User: The target is the bacterial toxin RelG.

Target sequence: MAWRAELSPRALKQLSKLDKPTARRIIDYLRETASGEDPRSRGKGLTGNLAGLWRYRVGNYRIIASIEDDELLILAINIDHRSRIYR

Starting nanobody binder, numbered sequentially along the chain: EVQLVESGGGLVQPGGSLTLSCAASGSGFSTYTMAWYRQAPGKKRELVAGIDDVGNTKYMDSVKGRFTISRDNAKNSVYLQMNSLRAEDTAVYYCTAKASVGGVLIGPRYWGQGTLVTVSS

Predicted starting complex, target first:
Amino acid sequence: MAWRAELSPRALKQLSKLDKPTARRIIDYLRETASGEDPRSRGKGLTGNLAGLWRYRVGNYRIIASIEDDELLILAINIDHRSRIYR
Amino acid sequence: EVQLVESGGGLVQPGGSLTLSCAASGSGFSTYTMAWYRQAPGKKRELVAGIDDVGNTKYMDSVKGRFTISRDNAKNSVYLQMNSLRAEDTAVYYCTAKASVGGVLIGPRYWGQGTLVTVSS
């Protein structure tokens, strides 16, 4: 069983704007999550207009991912700072 | 862009061994996650083994302990050592490359032409 983690072009662009230590932490988190048996053992399922997607957190950043079971793929599609969407 | 050329496929008896090689052209080989996929007739293509840009390896369950993936960044090459071969390992084996950062994939996946491995008595 070999899960893989991938960044969408959008998520890669978002990651490239972060300082290097933060970007490294996010990359390490995704790699570690893919190394496990269950990508849903971390994070939380999203609801509403994002239903079907998964959310991980790394420090002050939120990672939105599509977990594609047929492909054994964790696709990160969005990386945002939590305070940007403060409510 | 990268070009990939596989070699080493052939006919082998059950219990035998083969080493597949894949030579990559282009720059940046050390930043690629390399993987071997295989496809048997009538089956979906499946990931056999992978090795990321930092050297971490992954294997499908049925090949663990029998197959070993390795890379040599100085030679722009990746290898698959296949031991204790079984009839079920018969397939076309494809070398692939995908850019990665710290083991996380980015960008498109490049494929070689494939090399046939036949395991038959």

Advisor: All structures and binding outcomes here are computed predictions, not measurements.

User: How does V104I with L105P rate as a change to the binder?

Advisor: Harmful to binding, the prediction suggests. The binder's Val104 rests against target Ala5, Glu6, Leu7, Ile27 and Arg31, while its Leu105 forms backbone hydrogen bonds with target Ala5 and Leu7. The variant cannot be placed reliably. Proline lacks the amide hydrogen for such strand pairing, but either substitution could be responsible.

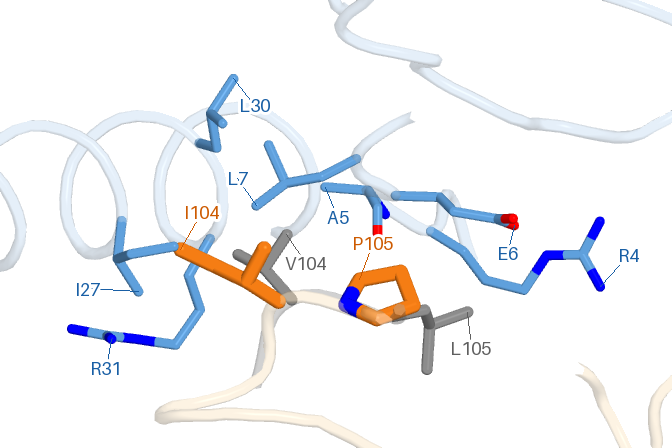
V104I and L105P overlaid on the earlier pose near target Ala5 and Leu7, with old side chains gray, new ones orange and target residues blue. Each close-up shows one of several predicted models, with close polar atoms joined by dashes; the description keeps to bonds found in a majority of the models.

User: Does the V104M variant enhance binding?

Advisor: No, predicted binding falls. Valine's contacts give way to an uncertain placement, perhaps because methionine is too long for the space between the target's strand and helix.

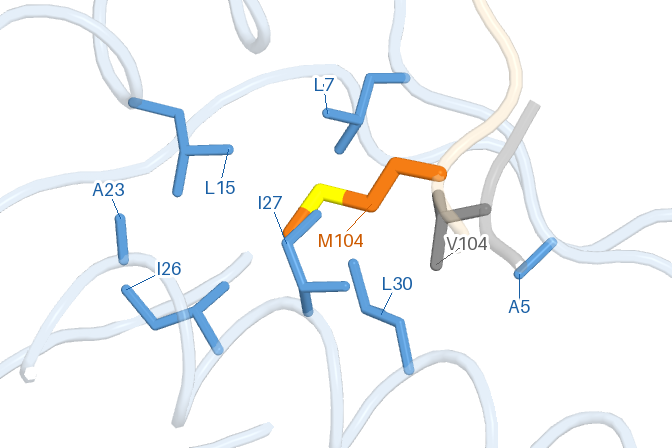
V104M overlaid on the earlier pose near target Leu7, Ile27 and Leu30.

User: True or false: V104Y strengthens binding.

Advisor: False; modelled binding gets weaker. No dependable binding arrangement emerges, and the aromatic ring plausibly crowds the site that valine fits.

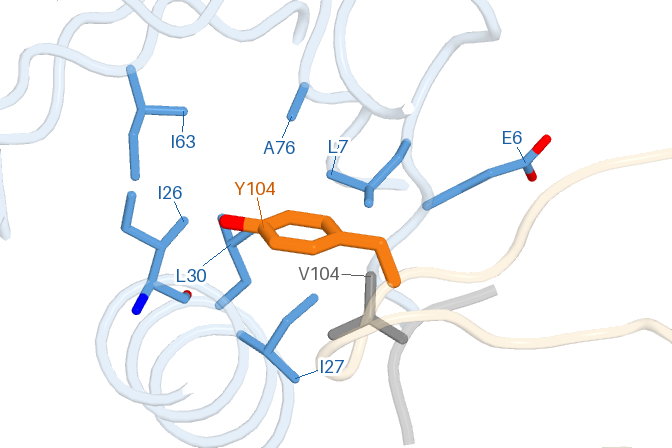
V104Y superimposed on the earlier pose near target Leu7, Ile27 and Leu30.

User: After V101I, does binding go down?

Advisor: No, it is predicted to go up, and Ile101 is carried forward. Both side chains touch Ile27 on a target helix, so isoleucine's extra carbon may fill out an existing hydrophobic contact.

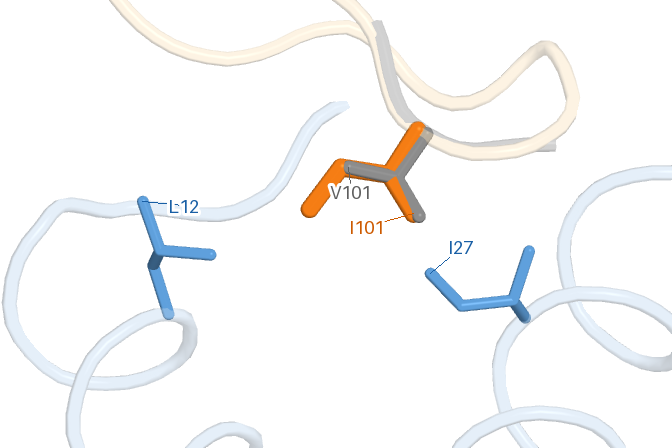
V101I with target Leu12 and Ile27.

User: Does V104H help or hurt the best design so far?

Advisor: It hurts predicted binding badly. The binder loses its well-defined position, possibly because a polar ring is a poor partner for target Leu7 and Ile27, which valine touches.

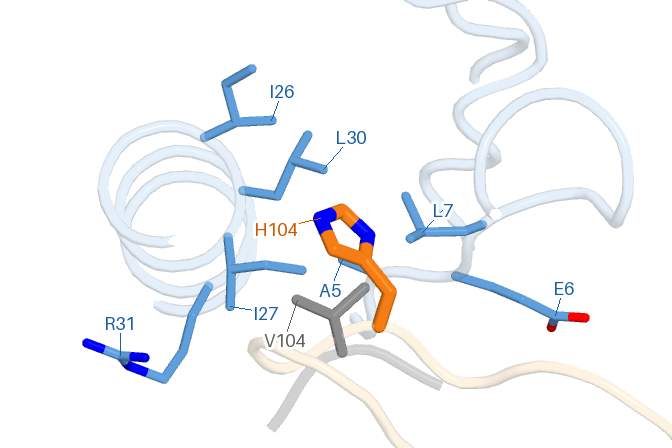
V104H laid over the earlier pose near target Leu7, Ile27 and Arg31.

User: Is V104L a favourable change?

Advisor: No, it is computed to be unfavourable. Leucine keeps contact with target Leu7, Ile27 and Arg31 and reaches Leu30, but gives up Ala5 and Glu6. The added helix contact apparently does not repay the loss along the strand.

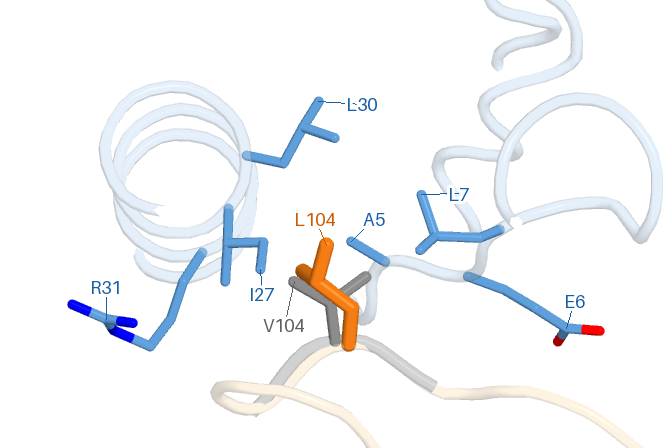
V104L with target Ala5, Glu6, Leu7 and Leu30.

User: How would you rate G102V?

Advisor: Very harmful, according to the prediction. Gly102, in the binder's CDR3 loop, hydrogen-bonds through its backbone to target Arg31, whereas the valine variant has no trustworthy placement. The loop may need glycine's small size or its freedom to adopt unusual backbone angles.

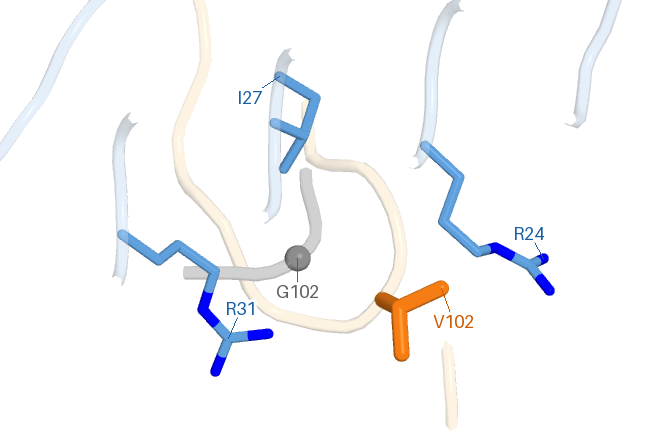
G102V with target Arg24, Ile27 and Arg31.

User: Does combining G102S and V104L enhance binding?

Advisor: No, expected binding drops sharply. The complex becomes too uncertain to trace the glycine's hydrogen bond or the valine's packing. V104L alone costs less, which suggests that even a small serine adds to the damage.

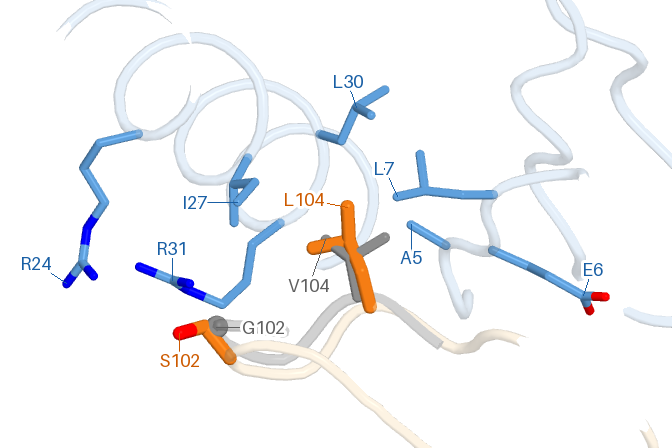
G102S and V104L with target Leu7, Ile27 and Arg31.

User: True or false: K58Y strengthens binding.

Advisor: True, predicted binding improves greatly, and Tyr58 is kept alongside Ile101. In the binder's CDR2, Lys58 hydrogen-bonds to the backbone of target Trp3; tyrosine instead lies against target Arg4. Binder Asp61 also gains a hydrogen bond to the backbone of target Met1. An aromatic ring probably makes a better neighbour for arginine than another positive charge does.

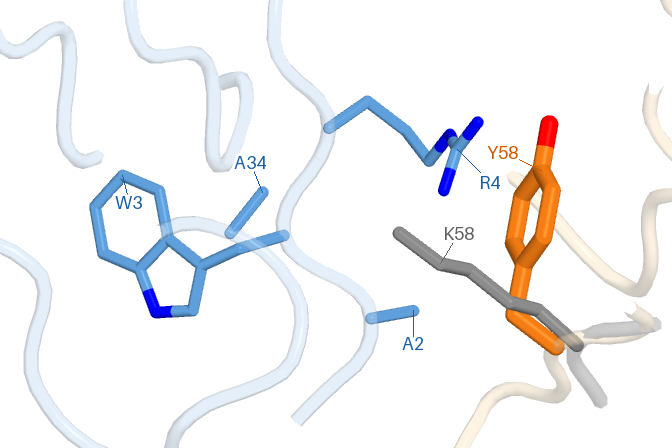
K58Y with target Ala2, Trp3 and Arg4.

User: Does binding go down with I106K?

Advisor: Yes, steeply in the prediction. Binder Ile106 sits against target Leu7 and Leu12, and with lysine no clear docking position remains. Burying a charge against two leucines is likely costly.

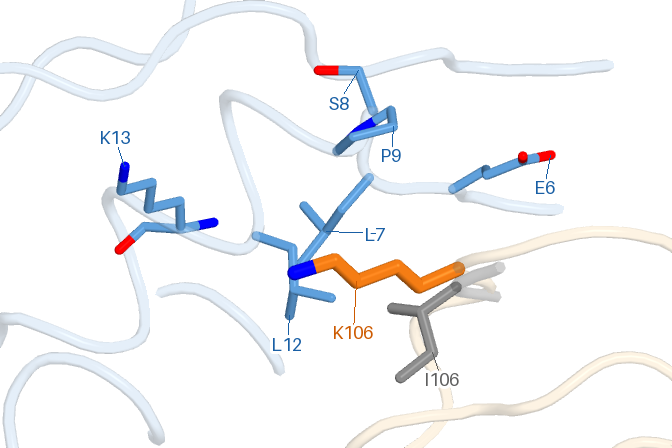
I106K overlaid on the earlier pose near target Leu7 and Leu12.

User: Does V104I alone help or hurt?

Advisor: It hurts modelled binding considerably. Isoleucine retains target Ala5, Glu6, Leu7 and Arg31 while trading Ile27 for Leu30. That modest exchange does not readily explain so large a loss, though the site may be sensitive to one extra carbon.

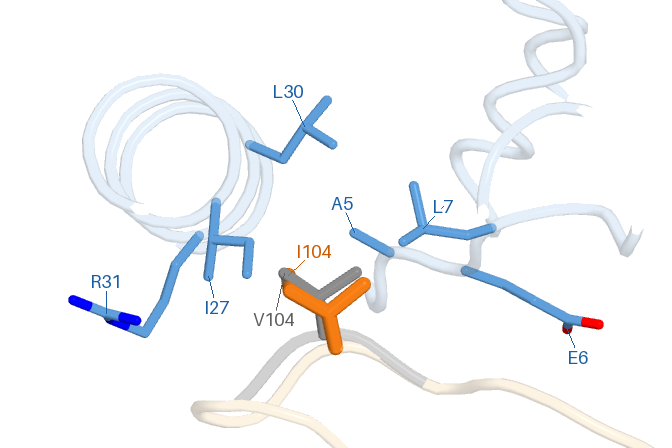
V104I with target Leu7, Ile27, Leu30 and Arg31.

User: Would G102M be favourable for binding?

Advisor: No, it is predicted to be strongly unfavourable. The placement is unreliable, leaving the backbone bond to target Arg31 in doubt. As with valine and serine, having a side chain here may itself be the problem.

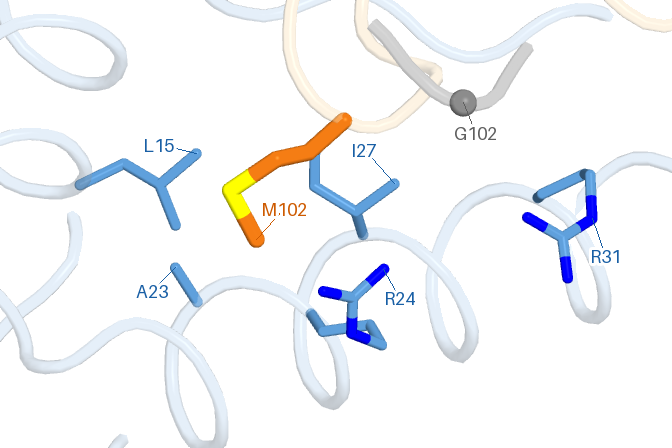
G102M superimposed on the earlier pose near target Arg24, Ile27 and Arg31.

User: Rate Y59I as a substitution.

Advisor: Harmful, going by the model. Either residue at this CDR2 position only grazes target Ala2, but binder Asp61 loses its hydrogen bond to target Met1. The effect may be indirect, with the ring supporting the nearby binder structure.

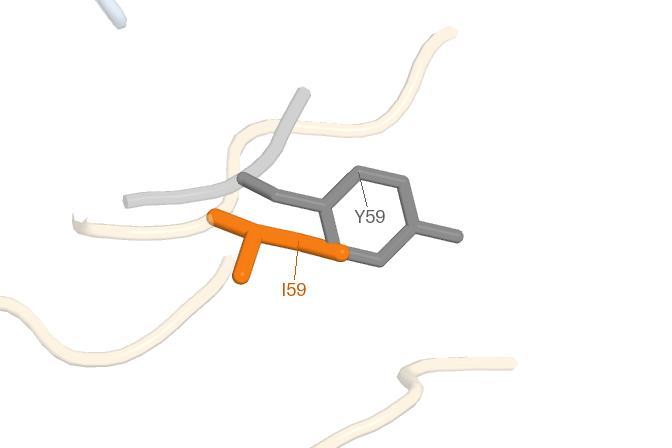
Y59I, with no target residue close enough to show.

User: Does the variant with V54L and A99G enhance binding?

Advisor: Yes, computed binding improves, and both substitutions join the best design so far. Binder Val54 has no consistent target contact, whereas the longer Leu54 reaches target Arg31. Binder position 99 makes no stable contact before or after. The new packing is a plausible cause, but the two effects are not separated here.

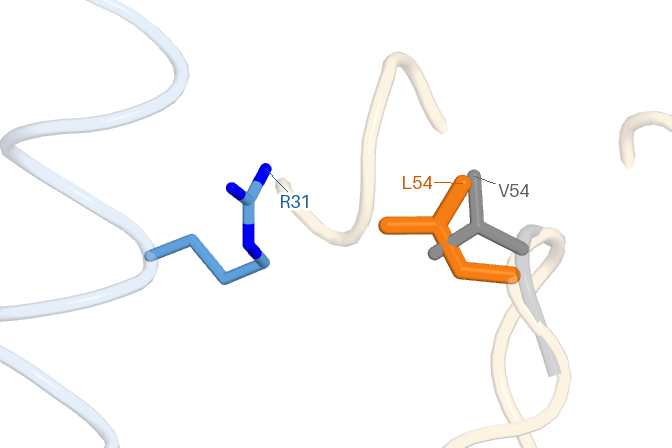
V54L with target Arg31.

User: True or false: V104L with L105N strengthens binding.

Advisor: False; predicted binding gets much weaker. Beforehand, binder Val104 touches both strand and helix, and binder Leu105 pairs with the target backbone at Ala5 and Leu7 while touching Glu6. Afterwards the binder has no convincing position. Asparagine may favour strand pairing less, but V104L is already unfavourable alone, so the blame cannot be assigned.

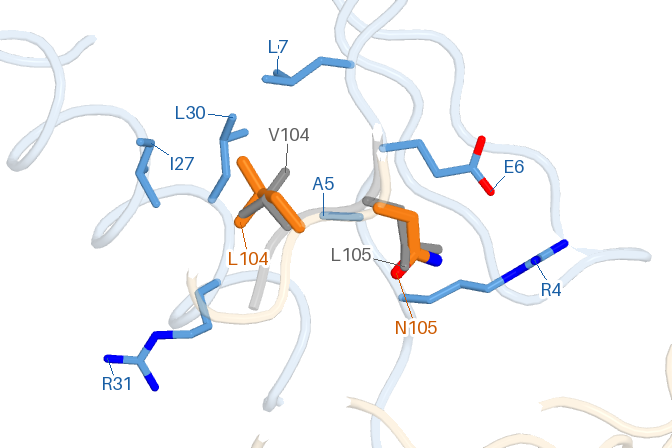
V104L and L105N with target Ala5, Glu6, Leu7 and Ile27.

User: After Y58Q, does binding go down?

Advisor: Yes, it is expected to fall. Glutamine still touches target Arg4 and adds a hydrogen bond to it, and binder Leu105 gains contact with it too. However, binder Gly103 loses its backbone hydrogen bond to that arginine. Tyrosine may hold it in a more useful position.

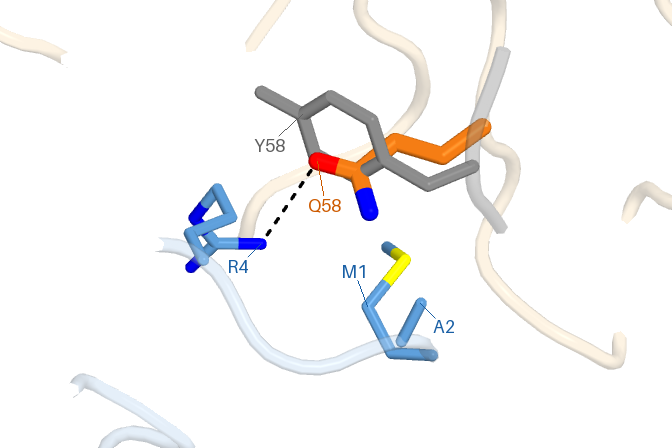
Y58Q with target Met1, Ala2 and Arg4.

User: Does I106L help or hurt?

Advisor: It hurts severely in the prediction. Isoleucine's packing against target Leu7 and Leu12 gives way to a poorly defined complex. Leucine has the same size and similar hydrophobicity, so branching close to the backbone seems to matter.

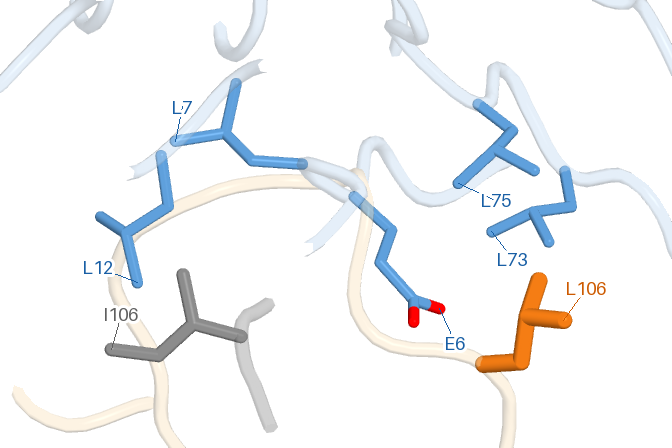
I106L laid over the earlier pose near target Leu7 and Leu12.

User: Is Y59W a favourable substitution?

Advisor: It is predicted to be about neutral, so the binder keeps Tyr59. Both rings merely brush target Ala2. Given the loss with isoleucine, an aromatic side chain may be what this position needs.

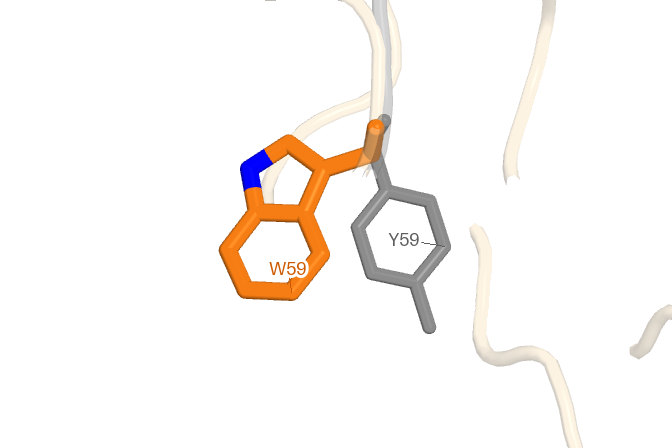
Y59W, with no target residue near enough to draw.

User: How does L54S rate?

Advisor: Very harmful to modelled binding. Serine loses leucine's contact with target Arg31, and the backbone bond from binder Gly103 to target Arg4 also disappears. Since binder Gly99 is unchanged, Leu54 appears to matter in its own right, perhaps partly by steadying CDR3.

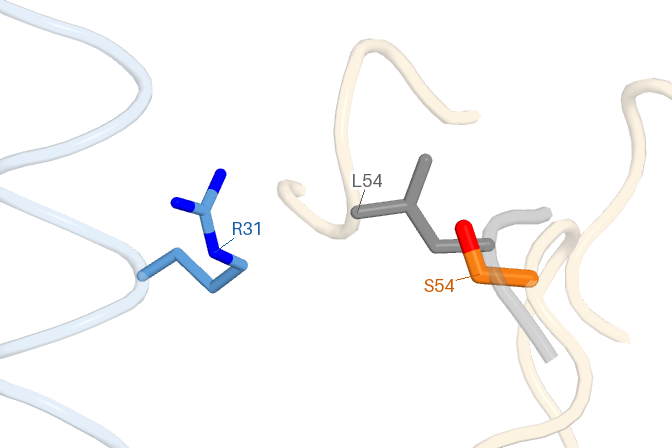
L54S with target Arg31.

User: Which design is best overall?

Advisor: The variant carrying V54L, K58Y, A99G and V101I, which has a confidently modelled interface and is predicted to bind far better than the start.

Its sequence: EVQLVESGGGLVQPGGSLTLSCAASGSGFSTYTMAWYRQAPGKKRELVAGIDDLGNTYYMDSVKGRFTISRDNAKNSVYLQMNSLRAEDTAVYYCTAKGSIGGVLIGPRYWGQGTLVTVSS

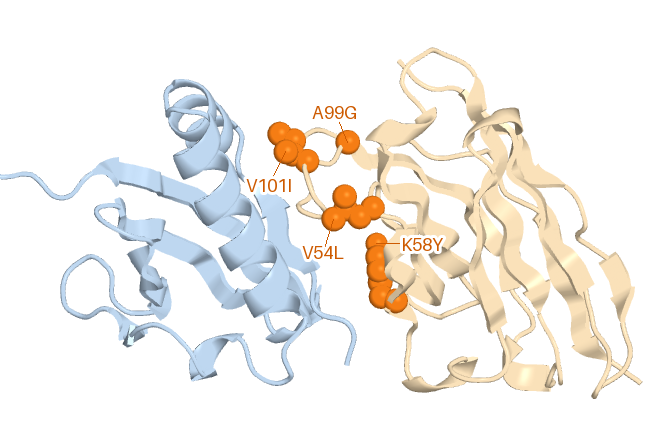
The final complex, with the target pale blue, the binder pale orange and side chains that differ from the start as orange spheres.

User: What does this target want from a binder?

Advisor: The predictions favour a CDR3 that pairs with the target strand at Ala5 and Leu7 through the binder's Leu105 backbone, flanked by closely fitting hydrophobic side chains. These are binder Val104 between strand and helix, Ile106 against target Leu7 and Leu12, and binder Ile101 against target Ile27.

They also favour engaging the target's charged residues. Target Arg4 meets the binder's Tyr58 ring, Asp52 carboxylate and Gly103 backbone. Target Arg31 meets the binder's Leu54 side chain and Gly102 backbone, and target Glu6 forms a salt bridge with binder Lys98.

In the binder, the predictions argue against anything larger than valine at 104, replacing glycine at 102, charge or altered branching at 106, a small polar residue at 54, and losing the aromatic ring at 58 or 59.